# Reshaping a nanobody against an ArnR1-like winged helix protein

Our target was an ArnR1-like winged helix-turn-helix protein from the TACK group of archaea, possibly just one domain of it. The site was mostly helical, mixing aromatic and aliphatic side chains with several lysines.

The target sequence: MEPLRSKRTPYEIVWQILDYCRKPRKLTQIIQACNLNTSRAKKYLELLISKEMLSKNEEKYKTTKKGLNYLNLMQEVYQALFS

The starting nanobody: EVQLVESGGGLVQPGGSLRLSCAASGRLSNILFMGWYRQAPGKGRELVAGILSIVDSKGYADSVKGRFTISRDNAKNTLYLQMNSLRPEDTAVYYCAFVFSLPRGGDEEFYTYWGQGTLVTVSS

Backbone model:
Amino acid sequence: MEPLRSKRTPYEIVWQILDYCRKPRKLTQIIQACNLNTSRAKKYLELLISKEMLSKNEEKYKTTKKGLNYLNLMQEVYQALFS
Amino acid sequence: EVQLVESGGGLVQPGGSLRLSCAASGRLSNILFMGWYRQAPGKGRELVAGILSIVDSKGYADSVKGRFTISRDNAKNTLYLQMNSLRPEDTAVYYCAFVFSLPRGGDEEFYTYWGQGTLVTVSS
């Protein structure tokens, strides 16, 4: 039996946010869907916006074209390093 | 332009250790991913260990977990791979690779830069 996994890596959290925000999402939706608190969510969202992986419009966050390309890179890395 | 130069390969006994280095020079902004790949004779190139630069998150292929450690030294612009408990099946040419994001036209493009490779041979 594998040990129960107790926490996600920052890699997994970034993946979850970018994937969930393929459609525009509000902060409260992201917090709930990605199982984050407000402080952590804001830190990740600010980071991803600063890297142009997310955009914010009218209080909604949406994954950019650059962010979608990064999801593809992350998927390749995940298949190699986690599957 | 980015240049990557690997070093630290060689011949070692099973159970031995090596430390690979990848010295990066040139324009080093907008790095998205840094990784070590390996290619054994007659096989495809496989990702062994990587760092997702945005969140500094490290990952390892199952075949090397617990034996290999990836790290970086930003002051020296160098990526490392510490390889312990080496096995004959670790024999391969090891390549470092950096993935960069650069604007092109209206879209971002991702570019991968590769080193020349460094040979690691593990034999009894």
């Amino acid at each position: 039996m594998e040990p129960l996994r107790s926490k996600r890596t920052p890699y997994e959290i970034v993946w979850q946010i970018l994937d969930y925000c393929r459609k525009p999402r509000k902060l409260t939706q992201i917090i709930q869907a990605c199982n984050l608190n407000t402080s952590r969510a804001k830190k990740y969202l600010e980071l991803l916006i600063s890297k142009e992986m997310l955009s914010k419009n009218e209080e909604k966050y949406k994954t950019t074209k650059k962010g979608l390309n990064y999801l593809n890179l992350m998927q390749e890395v995940y298949q190699a390093l986690f599957s | 332009e980015v240049q990557l130069v690997e070093s630290g390969g060689g011949l070692v006994q099973p159970g031995g250790s090596l430390r690979l280095s990848c010295a990066a020079s040139g324009r080093l902004s907008n790095i998205l991913f840094m990784g070590w790949y390996r290619q054994a004779p007659g096989k495809g190139r496989e990702l062994v260990a990587g760092i997702l630069s945005i969140v500094d998150s490290k990952g390892y292929a199952d075949s090397v977990k617990g034996r290999f450690t990836i790290s970086r030294d930003n002051a020296k612009n160098t990526l490392y791979l510490q390889m312990n408990s080496l096995r004959p099946e670790d024999t391969a040419v090891y390549y470092c690779a950096f993935v960069f994001s650069l604007p092109r036209g209206g879209d971002e493009e991702f570019y991968t830069y590769w080193g020349q490779g460094t040979l690691v041979t593990v034999s009894s």

Every structure and outcome here was computed, so experiments might tell a different story. Numbering runs sequentially along each chain, without an antibody scheme. Each step made substitutions in the best design so far, which I'll call the baseline.

## 1. I54V

We began in the binder's CDR2 with I54V, where Ile54 lay against the target's Leu47, Lys51, Met53 and Tyr70. The variant was predicted to engage the target about as tightly as the baseline, which stayed. Valine lost Lys51 but kept the rest, suggesting that this contact mattered little.

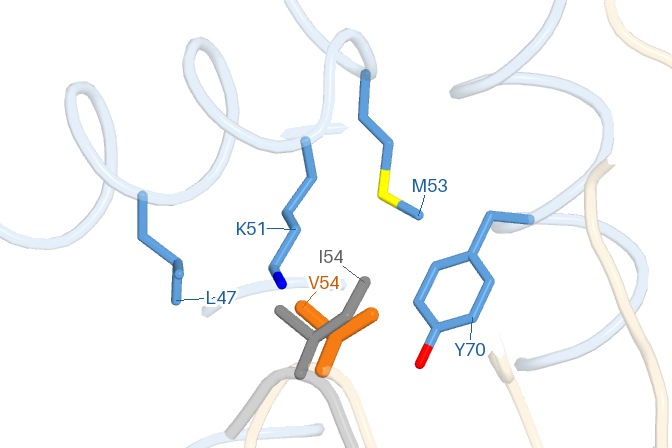
I54V beside target Leu47, Lys51, Met53 and Tyr70, with the old side chain gray, the new one orange and target residues blue. Each close-up shows one of several predicted models, with close polar atoms joined by dashes; the text follows the consensus of the predictions, so the two can differ.

## 2. S101R and F110I

Next came S101R and F110I in CDR3. Ser101 grazed the target's Lys66, while Phe110 rested on its Asn69, Tyr70 and Leu73. In a word, the prediction was worse, and neither was kept. No reliable pose emerged. Arginine near a lysine might be repelled, but I can't separate the two effects.

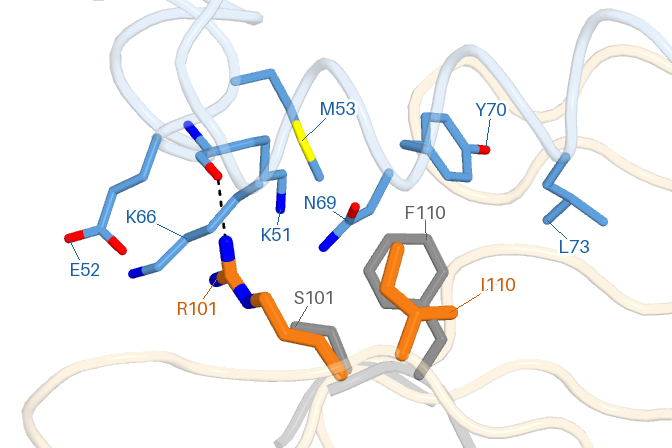
S101R and F110I near target Lys66, Asn69, Tyr70 and Leu73.

## 3. L52D

L52D put a charge into CDR2, where Leu52 touched the target's Tyr11, Tyr70 and Met74. It improved predicted binding and became the baseline. Aspartate gave up Tyr11, stayed against Met74, and hydrogen-bonded to Tyr70 and Tyr78. Tyrosine hydroxyls are good donors for a carboxylate, which likely explains the gain. In CDR1, Asn30 and Leu32 also picked up the target's Lys66.

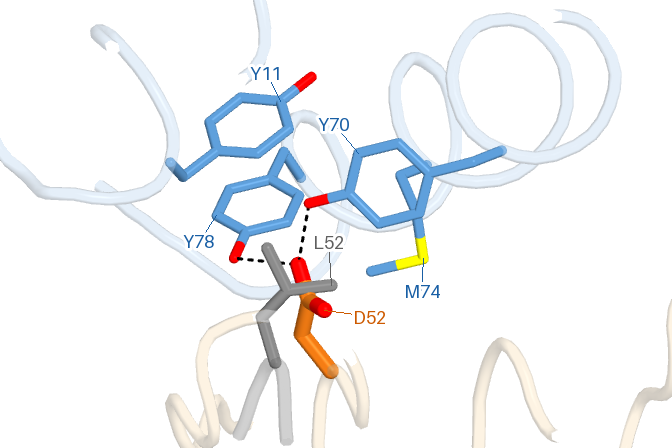
L52D among target Tyr11, Tyr70, Met74 and Tyr78.

## 4. S29D

S29D changed a CDR1 serine that had no stable contact with the target. The computed call was no real change, so the baseline stood. Aspartate found no partner either, as you might expect this far from the target.

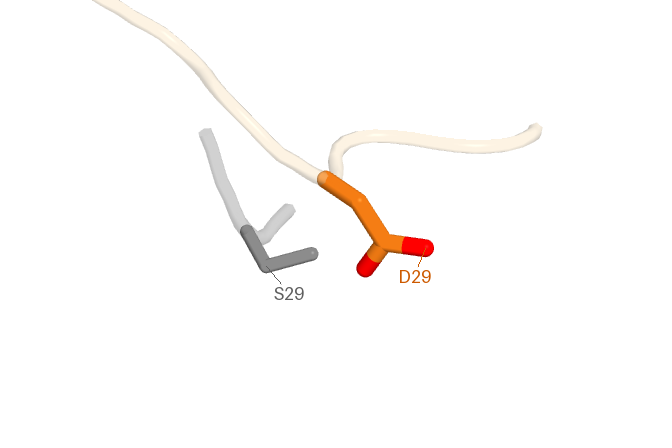
S29D, with no target residue close enough to draw.

## 5. N30D

One position along, N30D replaced an asparagine hydrogen-bonded to the target's Lys66. In the model it seemed no different as a binder, and it wasn't kept. Aspartate made a salt bridge to that lysine, while the binder's Leu32 lost touch with it. Perhaps one polar contact was simply traded for another.

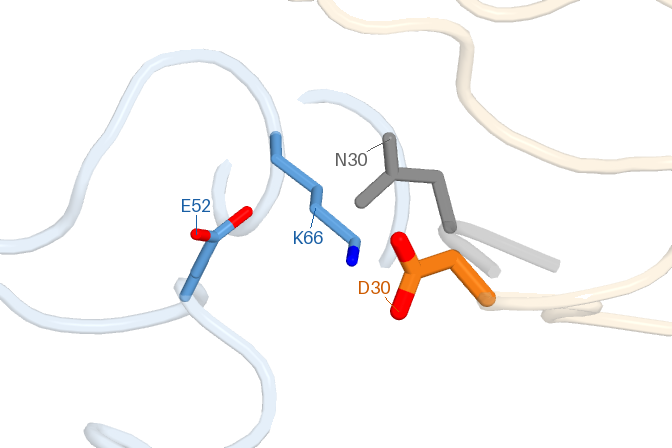
N30D beside target Glu52 and Lys66.

## 6. V99T and D107E

This step paired V99T with D107E in CDR3. Val99 leaned on the target's Leu73, and Asp107, initially bridged to Lys65, by now had no steady partner. The pair was expected to improve binding, and both were carried forward. Threonine still touched Leu73 and glutamate remained unpartnered, so the contacts didn't explain the gain.

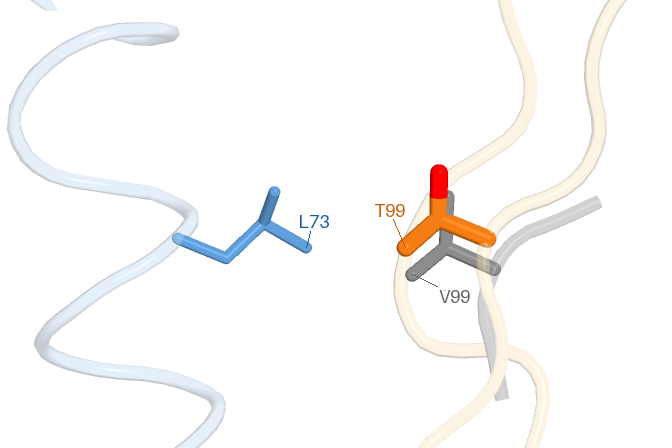
V99T beside target Leu73.

## 7. G50S and G59S

G50S and G59S gave side chains to two CDR2 glycines, each just brushing the target's Leu81 and Phe82. The variant was predicted to bind far less tightly than the baseline and was dropped. It had no dependable pose. One or both positions may have needed glycine's small size or backbone freedom.

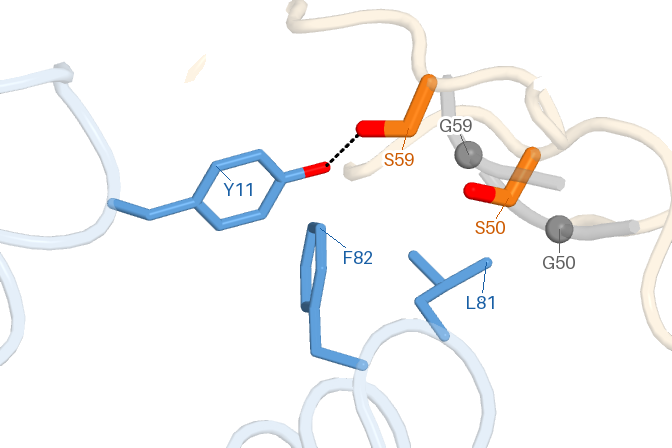
G50S and G59S near target Tyr11, Leu81 and Phe82.

## 8. D52F

D52F exchanged the aspartate bonded to the target's Tyr70 and Tyr78 for an aromatic ring. Summed up, the prediction was much worse, and aspartate stayed. Phenylalanine spread across the target's Tyr11, Tyr70, Met74, Val77 and Phe82, but both hydrogen bonds vanished and the binder's Leu32 lost several contacts. Extra hydrophobic surface apparently couldn't compensate.

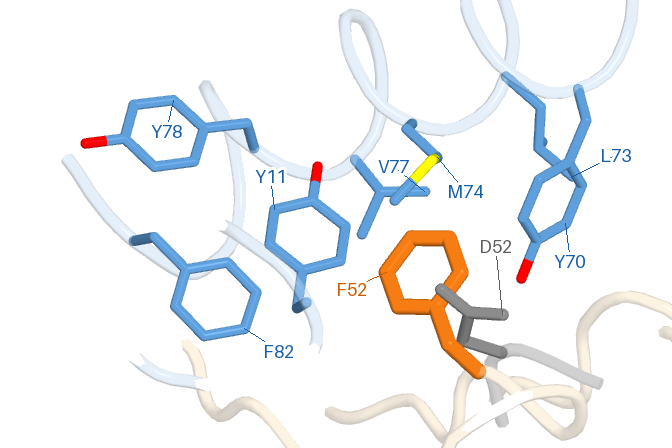
D52F among target Tyr11, Tyr70, Met74, Val77, Tyr78 and Phe82.

## 9. D52N

D52N kept that same aspartate's shape while removing its charge. It badly impaired modelled binding and was set aside. Asparagine still bonded to the target's Tyr70 and touched Tyr11, but lost Tyr78 and Met74. I'd infer that polarity wasn't enough, and that holding both tyrosines took a carboxylate.

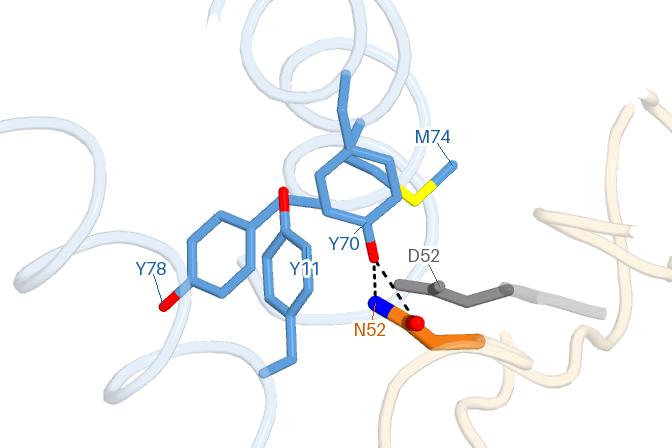
D52N among target Tyr11, Tyr70, Met74 and Tyr78.

## 10. N30Q and L32Q

Back in CDR1 came N30Q and L32Q. Asn30 bonded to the target's Lys66, and Leu32 lay along Lys66, Asn69, Tyr70 and Leu73. The predicted result was a draw, leaving the baseline unchanged. Gln30 hydrogen-bonded to the target's Glu52, while Gln32 bonded to the Lys66 backbone and retained Tyr70. New polar contacts may have offset the lost packing.

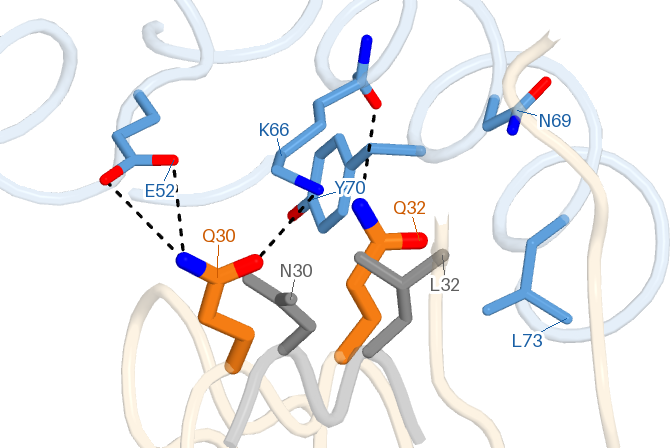
N30Q and L32Q near target Glu52, Lys66, Asn69, Tyr70 and Leu73.

## 11. F110N

F110N replaced a CDR3 ring that by this point rested only on the target's Leu73. The modelled variant appeared to be a stronger binder and became the baseline. Asparagine settled against the target's Asn69 and hydrogen-bonded to its backbone, as did the binder's Glu108 in place of Glu109. A small amide probably suited this polar patch better than a ring.

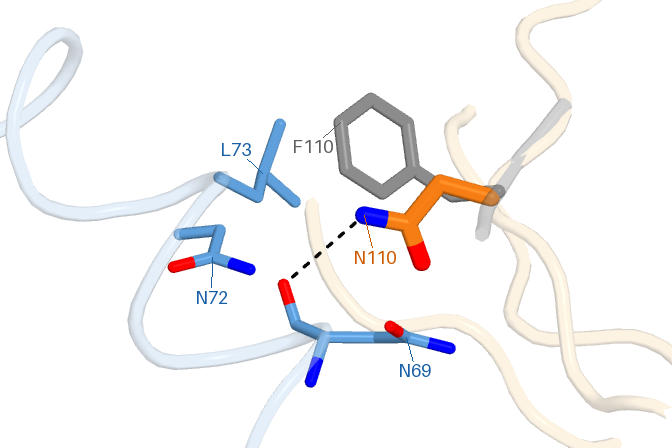
F110N beside target Asn69, Asn72 and Leu73.

## 12. I54L and E108Y

I54L came together with E108Y. Ile54 touched the target's Lys51, Met53 and Tyr70, while Glu108 lay on Lys65 with a backbone hydrogen bond to Asn69. The pair was expected to weaken binding, and we moved on without it. Leucine additionally reached the target's Val14, Leu47 and Leu48, though the binder's Val55 lost Val14. Tyrosine kept glutamate's contacts without its charge. Either crowding or that missing charge could have been responsible.

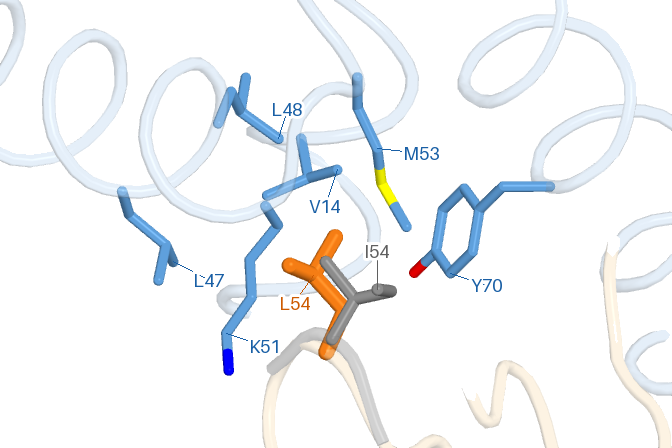
I54L among target Val14, Leu47, Leu48, Lys51, Met53 and Tyr70.

## 13. F33L and K58T

Then came F33L in CDR1 and K58T in CDR2. Phe33 covered the target's Met74, Val77 and Leu81, and Lys58 skimmed Phe82. This variant was predicted to bind more tightly than the baseline, so both were adopted. Leucine kept Met74 and Val77, and threonine stayed marginal. A smaller hydrophobe might have fitted more easily, or shedding a positive charge might have suited this lysine-rich target; neither was tested alone.

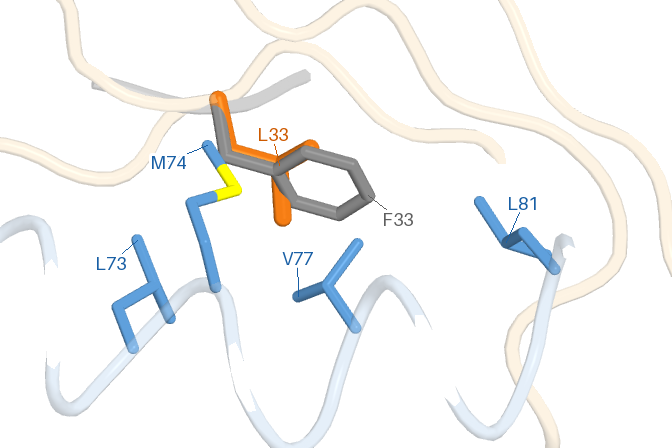
F33L beside target Leu73, Met74, Val77 and Leu81.

## 14. G59K

G59K put a long, charged side chain where glycine had only grazed the target's Leu81 and Phe82. The one-word prediction was worse, so glycine remained. Lysine pressed on Tyr78 and Leu81, while the binder's Asp52 lost Tyr78 and its Leu33 lost Val77. The added bulk likely disturbed more valuable contacts next door.

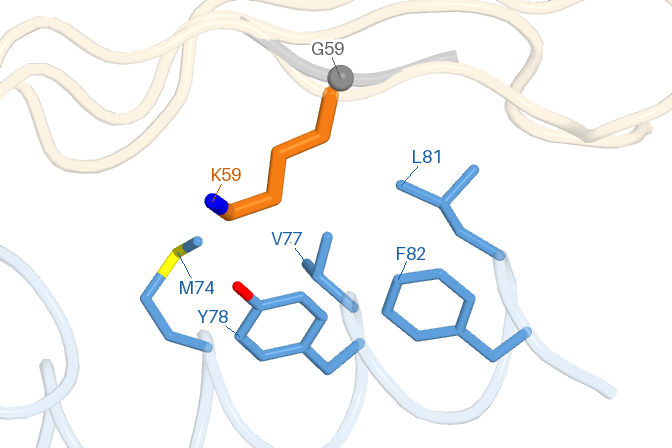
G59K near target Val77, Tyr78, Leu81 and Phe82.

## 15. V55A and E109T

V55A and E109T changed a CDR2 valine sitting on the target's Pro10, Tyr11 and Val14, and a CDR3 glutamate hardly touching Asn69. Together they impaired predicted binding and were discarded. Alanine no longer reached Pro10, threonine stayed peripheral, and the binder's Asp52 again lost Tyr78. Valine may have helped seat CDR2, although the pairing left that uncertain.

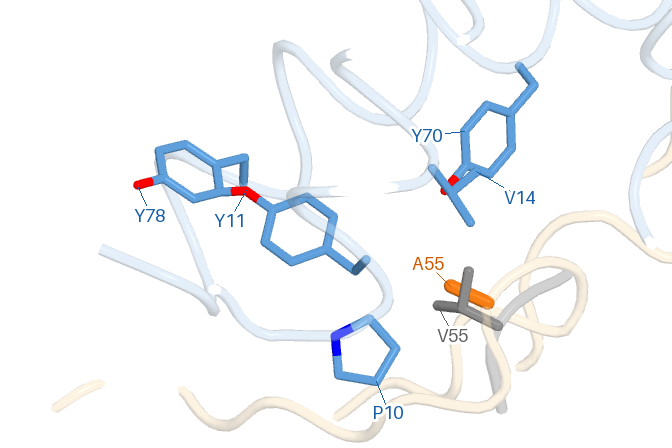
V55A near target Pro10, Tyr11, Val14, Tyr70 and Tyr78.

## 16. N30D and E108Y

N30D and E108Y now appeared together. Asn30 only brushed the target's Lys51, Glu52 and Lys66, while Glu108 lay against Lys65 and Lys66 and bonded through its backbone to Asn69. The computed call was a loss, and the baseline held. Asp30 bridged to Lys66, but Tyr108 lacked the backbone bond, and the binder's Asn110 switched from Asn69's backbone to its side chain. Since N30D had been neutral on an earlier baseline, I suspect the loss of a negative charge beside the lysines at position 108.

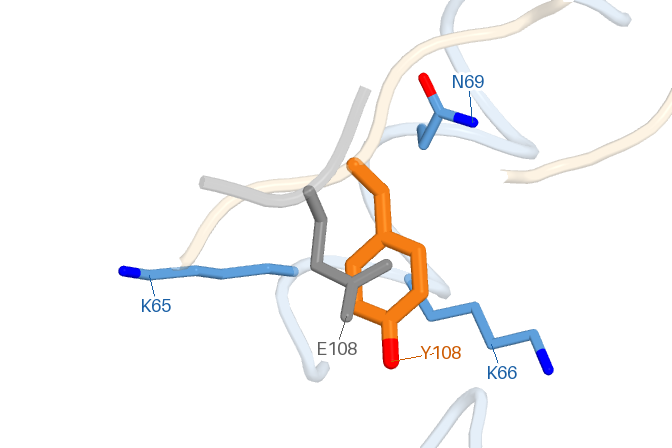
E108Y beside target Lys65, Lys66 and Asn69.

## 17. L33G and D52N

L33G removed a side chain touching the target's Met74 and Val77, and D52N neutralized the aspartate linking Tyr70 and Tyr78. The variant looked like a far weaker binder in the model and wasn't kept. No trustworthy pose was found. D52N alone had already been very costly, so glycine's share was unknown.

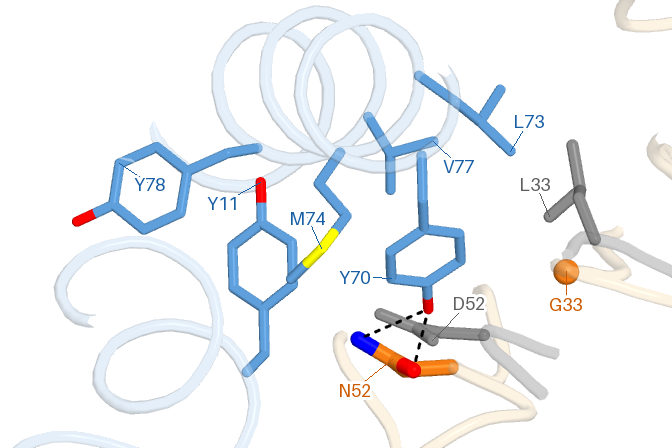
L33G and D52N near target Tyr70, Met74, Val77 and Tyr78.

## 18. D52L and I54L

D52L and I54L placed leucines at the aspartate holding the target's Tyr70 and Tyr78 and the isoleucine against its Lys51, Met53 and Tyr70. They were expected to weaken binding greatly, and the baseline stayed. Leu54 again reached further, but Leu52 touched only Tyr11 and Tyr70, without hydrogen bonds. Given step 3, losing the carboxylate was probably the main cost.

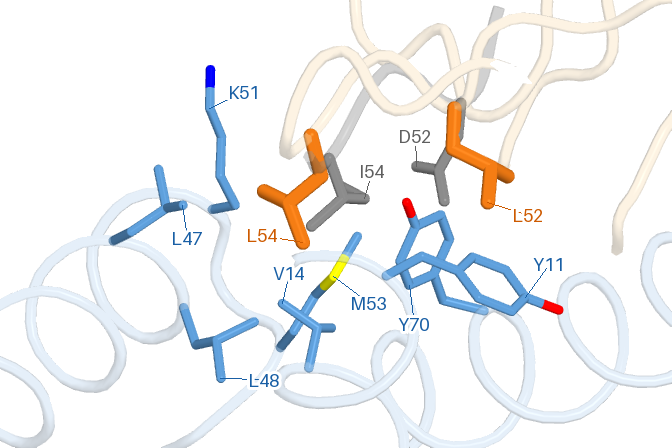
D52L and I54L among target Tyr11, Val14, Leu47, Lys51, Met53 and Tyr70.

## 19. T58M

T58M lengthened a CDR2 residue that just skimmed the target's Phe82. The variant was predicted to bind about as tightly as the baseline, so threonine stayed. Methionine made no closer contact, suggesting there was little packing to gain here.

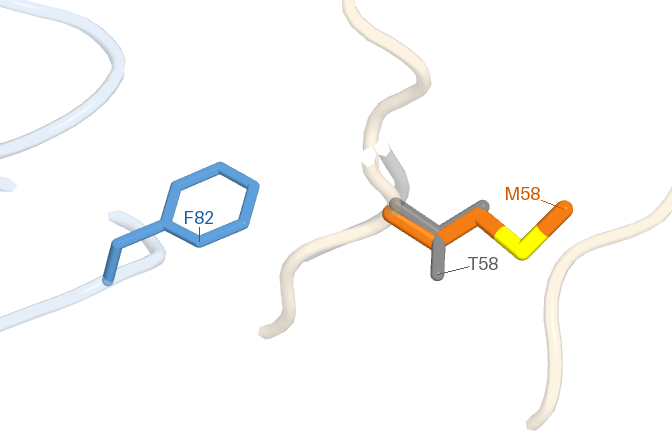
T58M beside target Phe82.

## What the predictions favor

The best design came from step 13 and carried F33L, L52D, K58T, V99T, D107E and F110N. Its interface was confidently modelled, and it was predicted to bind far better than the start.

The final sequence: EVQLVESGGGLVQPGGSLRLSCAASGRLSNILLMGWYRQAPGKGRELVAGIDSIVDSTGYADSVKGRFTISRDNAKNTLYLQMNSLRPEDTAVYYCAFTFSLPRGGEEENYTYWGQGTLVTVSS

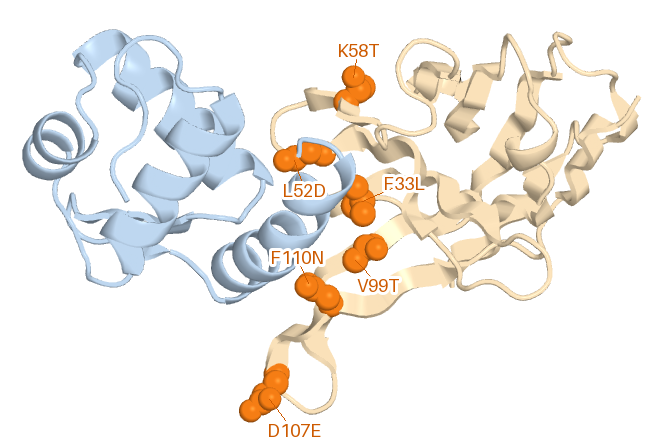
The final complex, with the target pale blue, the binder pale orange and side chains that differ from the start as orange spheres.

So what did this target want? Above all, the predictions favored aspartate at binder position 52, bridging the target's Tyr70 and Tyr78. Around it they favored moderately sized hydrophobes: Leu33 on the target's Met74 and Val77, Ile54 or valine on Met53 and Tyr70, and Val55 on Pro10, Tyr11 and Val14. Along the polar edge, they favored a small amide at binder position 110 for the target's Asn69, and probably an acid at 108 beside Lys65 and Lys66. The preferences at 33, 55 and 108 rested only on paired substitutions, while binder positions 29, 30, 32 and 58 appeared tolerant.

The predictions argued against leucine, phenylalanine or even asparagine at 52, and against filling in the binder's glycines at 50 and 59, particularly 59. Touching more of the target was no guarantee of better predicted binding, especially when it cost the hydrogen bond to Tyr78.